The target was 4-carboxymuconolactone decarboxylase from Pseudomonadota.

Target sequence: MASNKPANYDTGKAMRAKVLGADYVAKAVSNPDDFAAPLQDIVTAHAWGTVWPREGLEPKIRSIATVSMLIALNRPNELKLHMRGAINNGVTPNELRELIIHASVYCGFPAAMDSMRHAKALLEELEAEK

Starting nanobody, numbered sequentially along the chain: DVQLVESGGGLVQPGGSLRLSCAASGDISSIFVTGWYRQAPGKQRELVATIFKDGKTYYADSVKGRFTISRDNAKNTVYLQMNSLRPEDTAVYYCNAGARVSGDTVRDYWGQGTLVTVSS

Co-folded model of the target and the binder:
């Protein structure tokens, strides 16, 4: 089957939905962005279709690593997304708190405090969705 | 290598049901995700439902509540039970498997597709 999408794109969509949740994928489909689409295709095929499915690091651990890097890089939009993904991948609220406490030593207190506010907001949001 | 063969497509009236089958052969132990995708004429292929080796599933919003994906490990077959079918479900349905080659490299494999037509 011929496609204009990169290799592993469809496996990437499946992996993205598994890690980030069905609601994220549905929201992305309902708000298409032609300007961002080429980058999103690359992200889907490579990050989600080629890297995340690799066996050598469990998805939960990949999420912890991803959240840690996003705290350090100060990328709050991606951080919020990946904190939700981390919970979906089995990171507990206590583990998320400990992750942020740990990050304070290496990323500094302002970054950790901002991340704690995002984590608290996420956990309240998830409780309301029950 | 992995080979996928779809079956179960056909013509059905609105409100009807069909069950699609995707039989896998070859290096089936390498498969970590199997999914159903569909493509209607003039439209892009869309993800319909997936099932992972650990049993976790995903459904597109347009089919949630109507379609059910399941797996029979003894037959190496993944099913898509499609209930309450609508004309907009008309498409060629493709089975796709994501597999780990040599433990580190991901490849996906496609079946040839099976046509589902929902029409009165």

All structures and binding effects described here were computed and would need to be confirmed by experiment.

## Step 1: V106I and D108E

In the binder's CDR3, Val106 packed against target Pro53 and hydrogen-bonded through its backbone to Asn8, while Asp108 touched Asn8 near the like-charged Asp10. The modelled interface improved, and this variant became the incumbent. Ile106 added packing with Asn8 and Thr50. Glu108 remained near Asp10 but hydrogen-bonded to Thr11 and the backbone of both residues. Extra reach at either position may have helped.

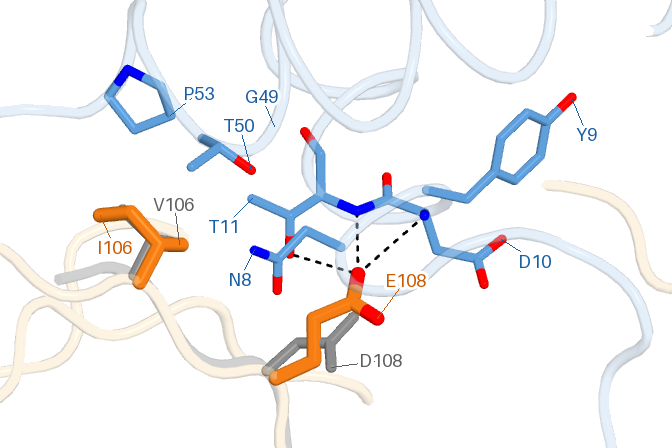
V106I and D108E near target Asn8, Asp10, Thr11, Thr50 and Pro53, with old side chains gray, new ones orange and target residues blue. Dashes in these pictures mark polar contacts in a single prediction; a bond that most other predictions lack is treated as absent in the text.

## Step 2: D54K and G103W

Binder Asp54 (CDR2) formed a salt bridge with target Lys18, and Gly103 (CDR3) grazed target Arg54. The variant was predicted to bind worse and was dropped. Lys54 paired with target Glu58 instead, and Trp103 made a backbone hydrogen bond to Arg54, but binder Asp104 lost its packing there. The new contacts apparently did not compensate.

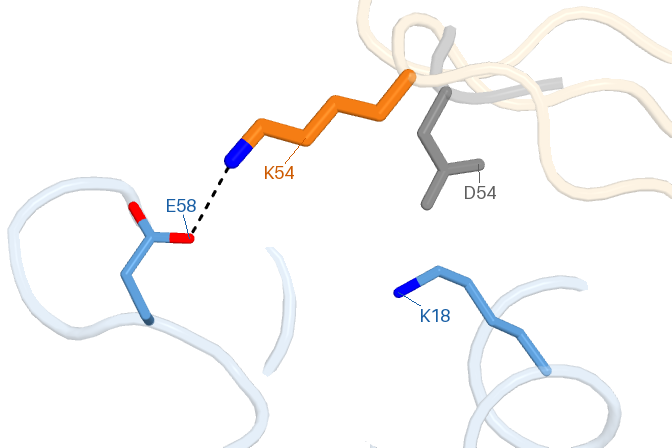
D54K with target Lys18 and Glu58.

## Step 3: K53S and G98W

Binder Lys53 (CDR2) had no steady target contact, and Gly98 (CDR3) only brushed target Thr11. The predicted effect was strongly negative, and the incumbent stood. No reliable pose emerged. Tryptophan may have crowded the space beside Thr11, although the serine could also have contributed.

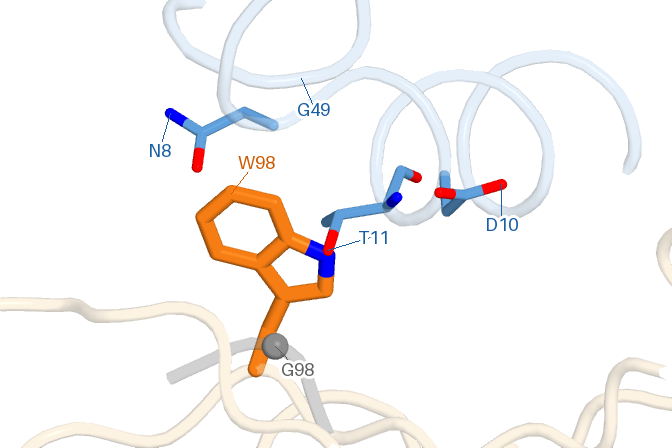
G98W overlaid on the incumbent's pose near target Asn8, Asp10, Thr11 and Gly49.

## Step 4: T50N and G98E

Binder Thr50 (CDR2) rested on Ala14 of the target helix, and Gly98 lay at the edge of Thr11. This was a far poorer predicted binder and was discarded. Its placement was uncertain. Asparagine may have suited the nonpolar alanine poorly, while glutamate added bulk and charge near acidic Asp10.

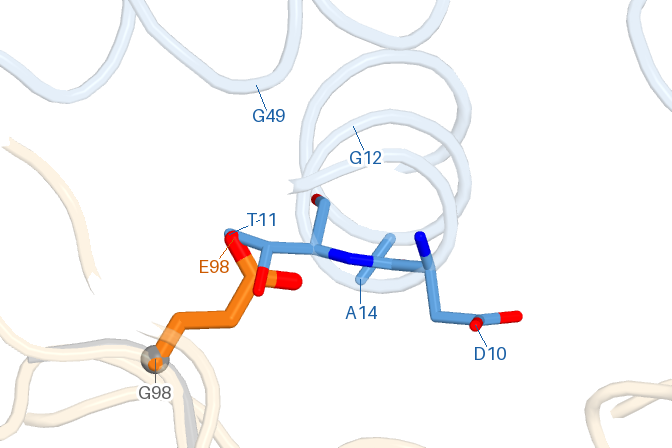
G98E overlaid on the incumbent's pose near target Asp10, Thr11, Ala14 and Gly49.

## Step 5: Y58I and I106D

Binder Tyr58 (CDR2) covered target Ala17 and Ala22, while Ile106 lay against Asn8, Thr50 and Pro53. The modelled interface deteriorated sharply, so neither edit was kept. No binding mode was well defined, plausibly because an aromatic ring was removed and a charge replaced close nonpolar packing.

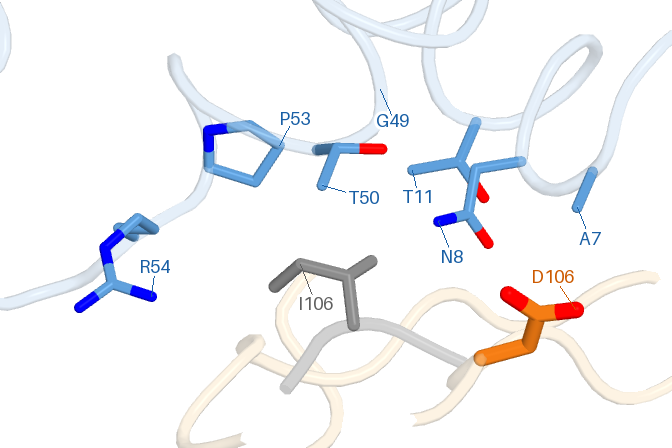
I106D overlaid on the incumbent's pose near target Asn8, Thr50 and Pro53.

## Step 6: D104Y and I106R

In CDR3, Asp104 leaned on target Arg54, and Ile106 on Asn8, Thr50 and Pro53. The variant was predicted to bind much worse and was set aside. It found no dependable pose. Arginine may have fitted isoleucine's site badly, especially with basic Arg54 nearby, but tyrosine's share was unresolved.

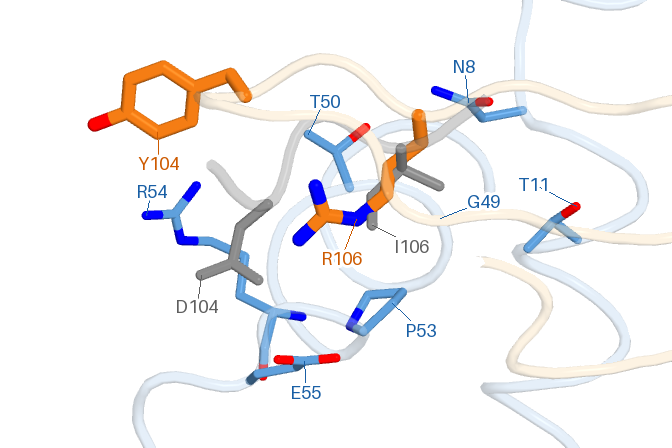
D104Y and I106R near target Asn8, Thr50, Pro53 and Arg54.

## Step 7: G98V and D104N

Binder Gly98 scarcely reached target Thr11, whereas Asp104 packed against Arg54. Together the edits had a large negative predicted effect, leaving the incumbent in place. The complex could not be modelled reliably. Because asparagine nearly matches aspartate in size, crowding by valine seemed the likelier cause.

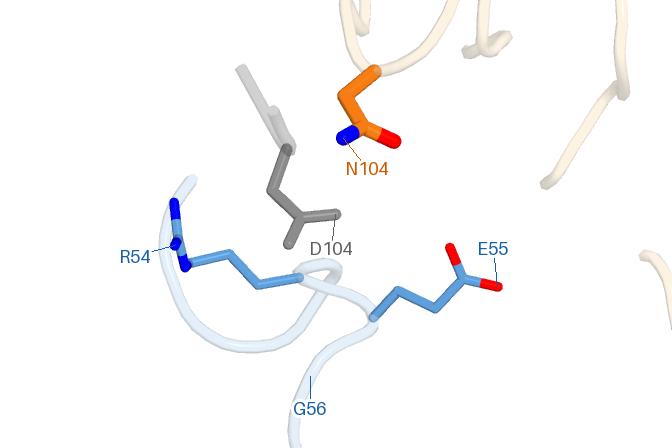
D104N overlaid on the incumbent's pose near target Arg54, Glu55 and Gly56.

## Step 8: R100F and I106R

Binder Arg100 (CDR3) hydrogen-bonded to the backbone of target Pro53 and lay along Glu55. Ile106 also touched Pro53, along with Asn8 and Thr50. A much poorer predicted binder resulted and was not retained. Its pose was unresolved. Phenylalanine cannot donate arginine's side-chain hydrogen bond, so both holds on this target loop may have been disturbed.

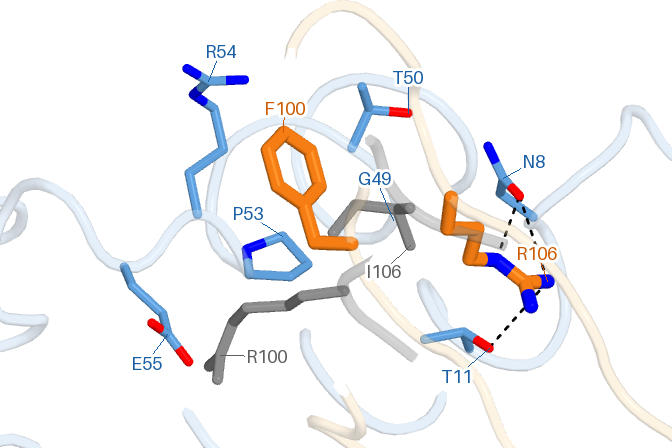
R100F and I106R near target Thr50, Pro53, Arg54 and Glu55.

## Step 9: I106R and E108D

Binder Ile106 bridged target Asn8, Thr50 and Pro53, and Glu108 hydrogen-bonded to Asp10 and Thr11. Predicted binding was far worse, and the incumbent remained. Again no trustworthy pose appeared. Its recurrence with different partner edits implicated Arg106, though shortening residue 108 may have added to the loss.

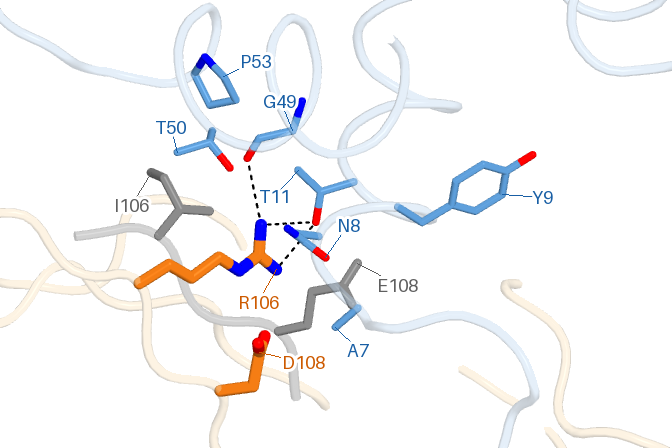
I106R and E108D near target Asn8, Thr11, Thr50 and Pro53.

## Step 10: Y58F and R100G

Binder Tyr58 contacted target Ala17 and Ala22, while Arg100 held Pro53 and Glu55. The modelled interface deteriorated greatly, and the pair was dropped. Phe58 kept Ala17 but exchanged Ala22 for Lys18. Gly100 made no lasting contact, and packing was lost between Asp104 and target Arg54 and between Ile106 and target Asn8. Removing arginine may have loosened CDR3 as a whole.

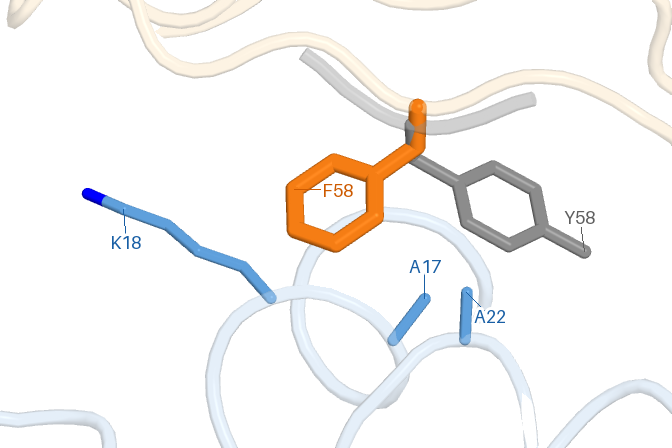
Y58F with target Ala17, Lys18 and Ala22.

## Step 11: G98R and I106S

Binder Gly98 skimmed target Thr11, and Ile106 nestled against Asn8, Thr50 and Pro53. The predicted effect was strongly negative, so the incumbent was unchanged. No convincing pose was obtained. Arginine probably demanded too much room, while serine offered little surface for packing.

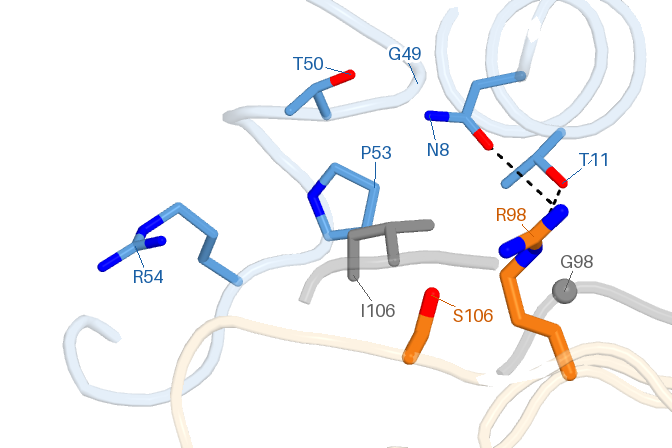
G98R and I106S near target Asn8, Thr11, Thr50 and Pro53.

## Step 12: G98P and G103D

The CDR3 glycines at 98 and 103 lightly touched target Thr11 and Arg54, respectively. This variant was predicted to bind far worse and was discarded. Pro98 packed against Thr11, but Asp103 hardly engaged Arg54. Although binder Lys56 gained a hydrogen bond to target Asn88, Ile106 lost its bond to Asn8, and binder Thr50 and Asp104 lost their packing. The loop may have needed glycine's conformational freedom.

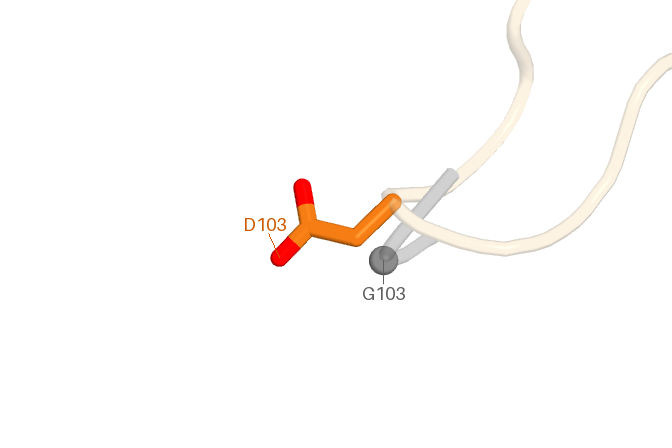
G98P's partner edit, G103D, with no target residue close enough to draw.

## Step 13: R107K and E108D

Binder Arg107 (CDR3) made marginal contact with target Asn8, while Glu108 packed against Asn8, Asp10 and Thr11. The result was a poorer predicted binder and was not carried forward. Lys107 stayed peripheral. Asp108 kept a hydrogen bond to Thr11 and stayed near Asp10, but lost the packing and the bonds to the target backbone. Glutamate's additional methylene therefore seemed important for reaching the start of the helix.

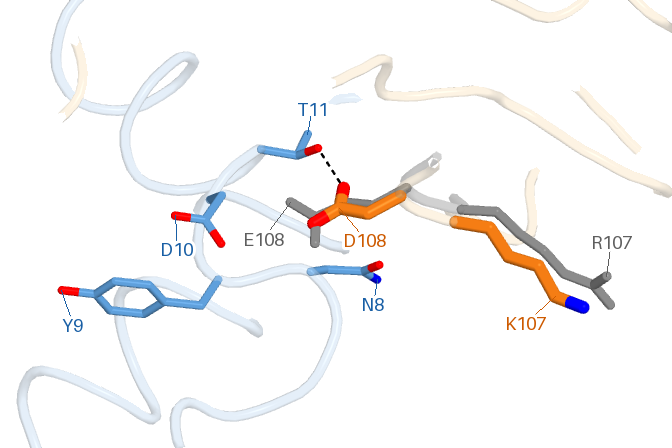
R107K and E108D near target Asn8, Tyr9, Asp10 and Thr11.

## Step 14: I106M and E108R

Binder Ile106 sat against target Asn8, Thr50 and Pro53, and Glu108 bonded to the backbone of Asp10 and Thr11. The modelled interface deteriorated severely, and the incumbent was retained. The pose became indeterminate. Arginine might have complemented Asp10, but it cannot accept hydrogen bonds from backbone amides as glutamate can. Unbranched methionine may also have fitted poorly.

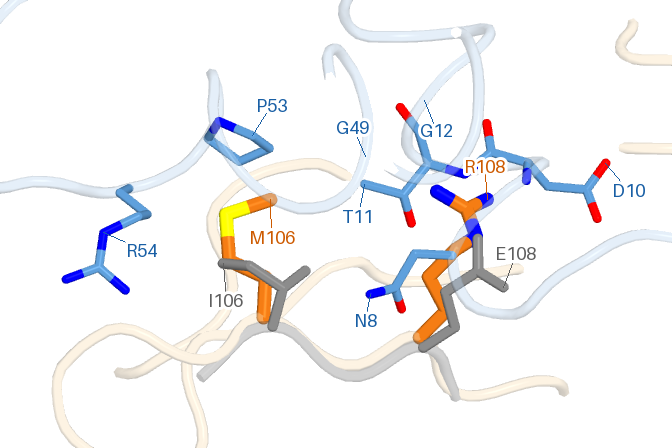
I106M and E108R overlaid on the incumbent's pose near target Asn8, Asp10, Thr11 and Pro53.

## Step 15: F52W and D104N

Binder Phe52 (CDR2) lay across target Ala14, Met15 and Lys18, and Asp104 touched Arg54. The predicted effect was positive, making this variant the incumbent. Trp52 kept the same partners, while Asn104 added packing with Glu55 and a hydrogen bond to its backbone. Binder Arg45 gained a backbone hydrogen bond to Lys13, though binder Thr50 left Ala14. A broader ring on the helix, a neutral amide beside acidic Glu55, or both could explain the gain.

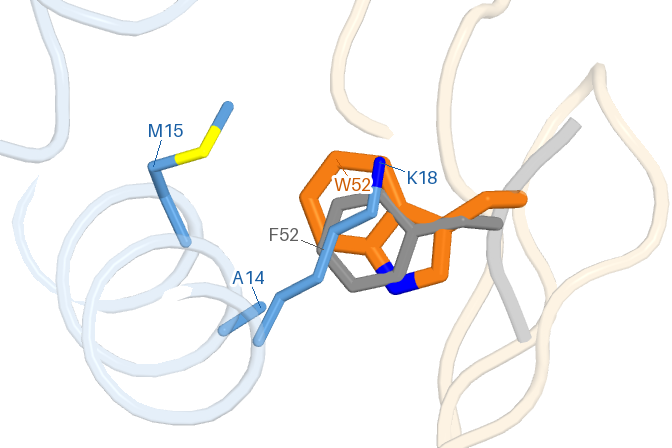
F52W with target Ala14, Met15 and Lys18.

## Step 16: F32T and R100L

Binder Phe32 (CDR1) spanned target Thr11 and Pro53, and Arg100 bonded to the Pro53 backbone and touched Glu55. The variant was predicted to bind much worse, and both edits were dropped. Thr32 had no steady contact, and Leu100 retained only the Glu55 packing. Ile106 shifted from target Thr50 to Thr11, and Asn104 no longer packed against Glu55. Weaker anchoring around Pro53 was the likely cause.

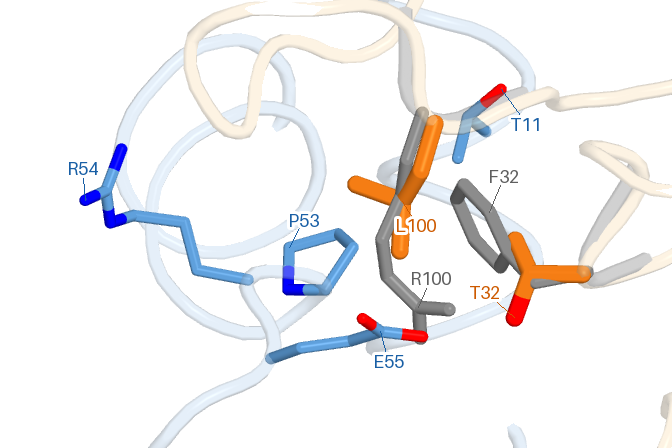
F32T and R100L near target Thr11, Pro53, Arg54 and Glu55.

## Final design and target preferences

The best design came from step 15 and carried F52W, D104N, V106I and D108E. It was predicted to bind far better than the start, with moderate confidence in its interface.

Final sequence: DVQLVESGGGLVQPGGSLRLSCAASGDISSIFVTGWYRQAPGKQRELVATIWKDGKTYYADSVKGRFTISRDNAKNTVYLQMNSLRPEDTAVYYCNAGARVSGNTIREYWGQGTLVTVSS

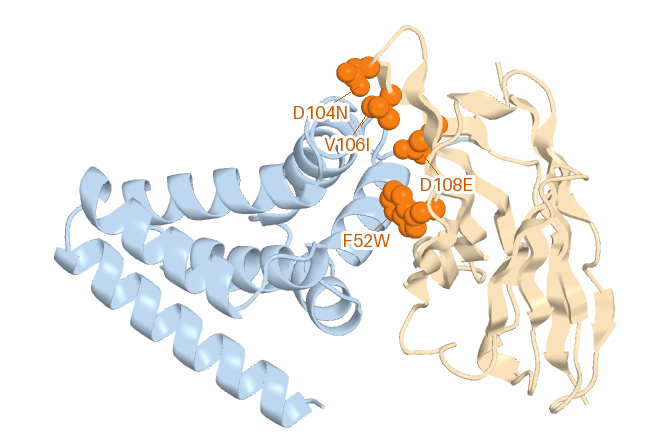
The final complex, with the target pale blue, the binder pale orange and side chains that differ from the start as orange spheres.

The predictions favored a binder gripping both the target's N-terminal helix and its Pro53–Glu55 loop. On the helix, they favored aromatic binder residues at 52 and 58, and a glutamate at 108 long enough to reach the backbone from Asn8 to Thr11. Framework Tyr37, Arg45 and Trp110 surrounded target Asp10 but were never varied. At the loop, the preferred set was aromatic Phe32, hydrogen-bond-donating Arg100, neutral polar Asn104 and branched, nonpolar Ile106.

The predictions argued against replacing Gly98 or Gly103, removing Arg100, shortening Glu108 or reversing its charge, and placing charged, polar or unbranched residues at 106. Because every edit was made in a pair, these individual preferences remained inferences.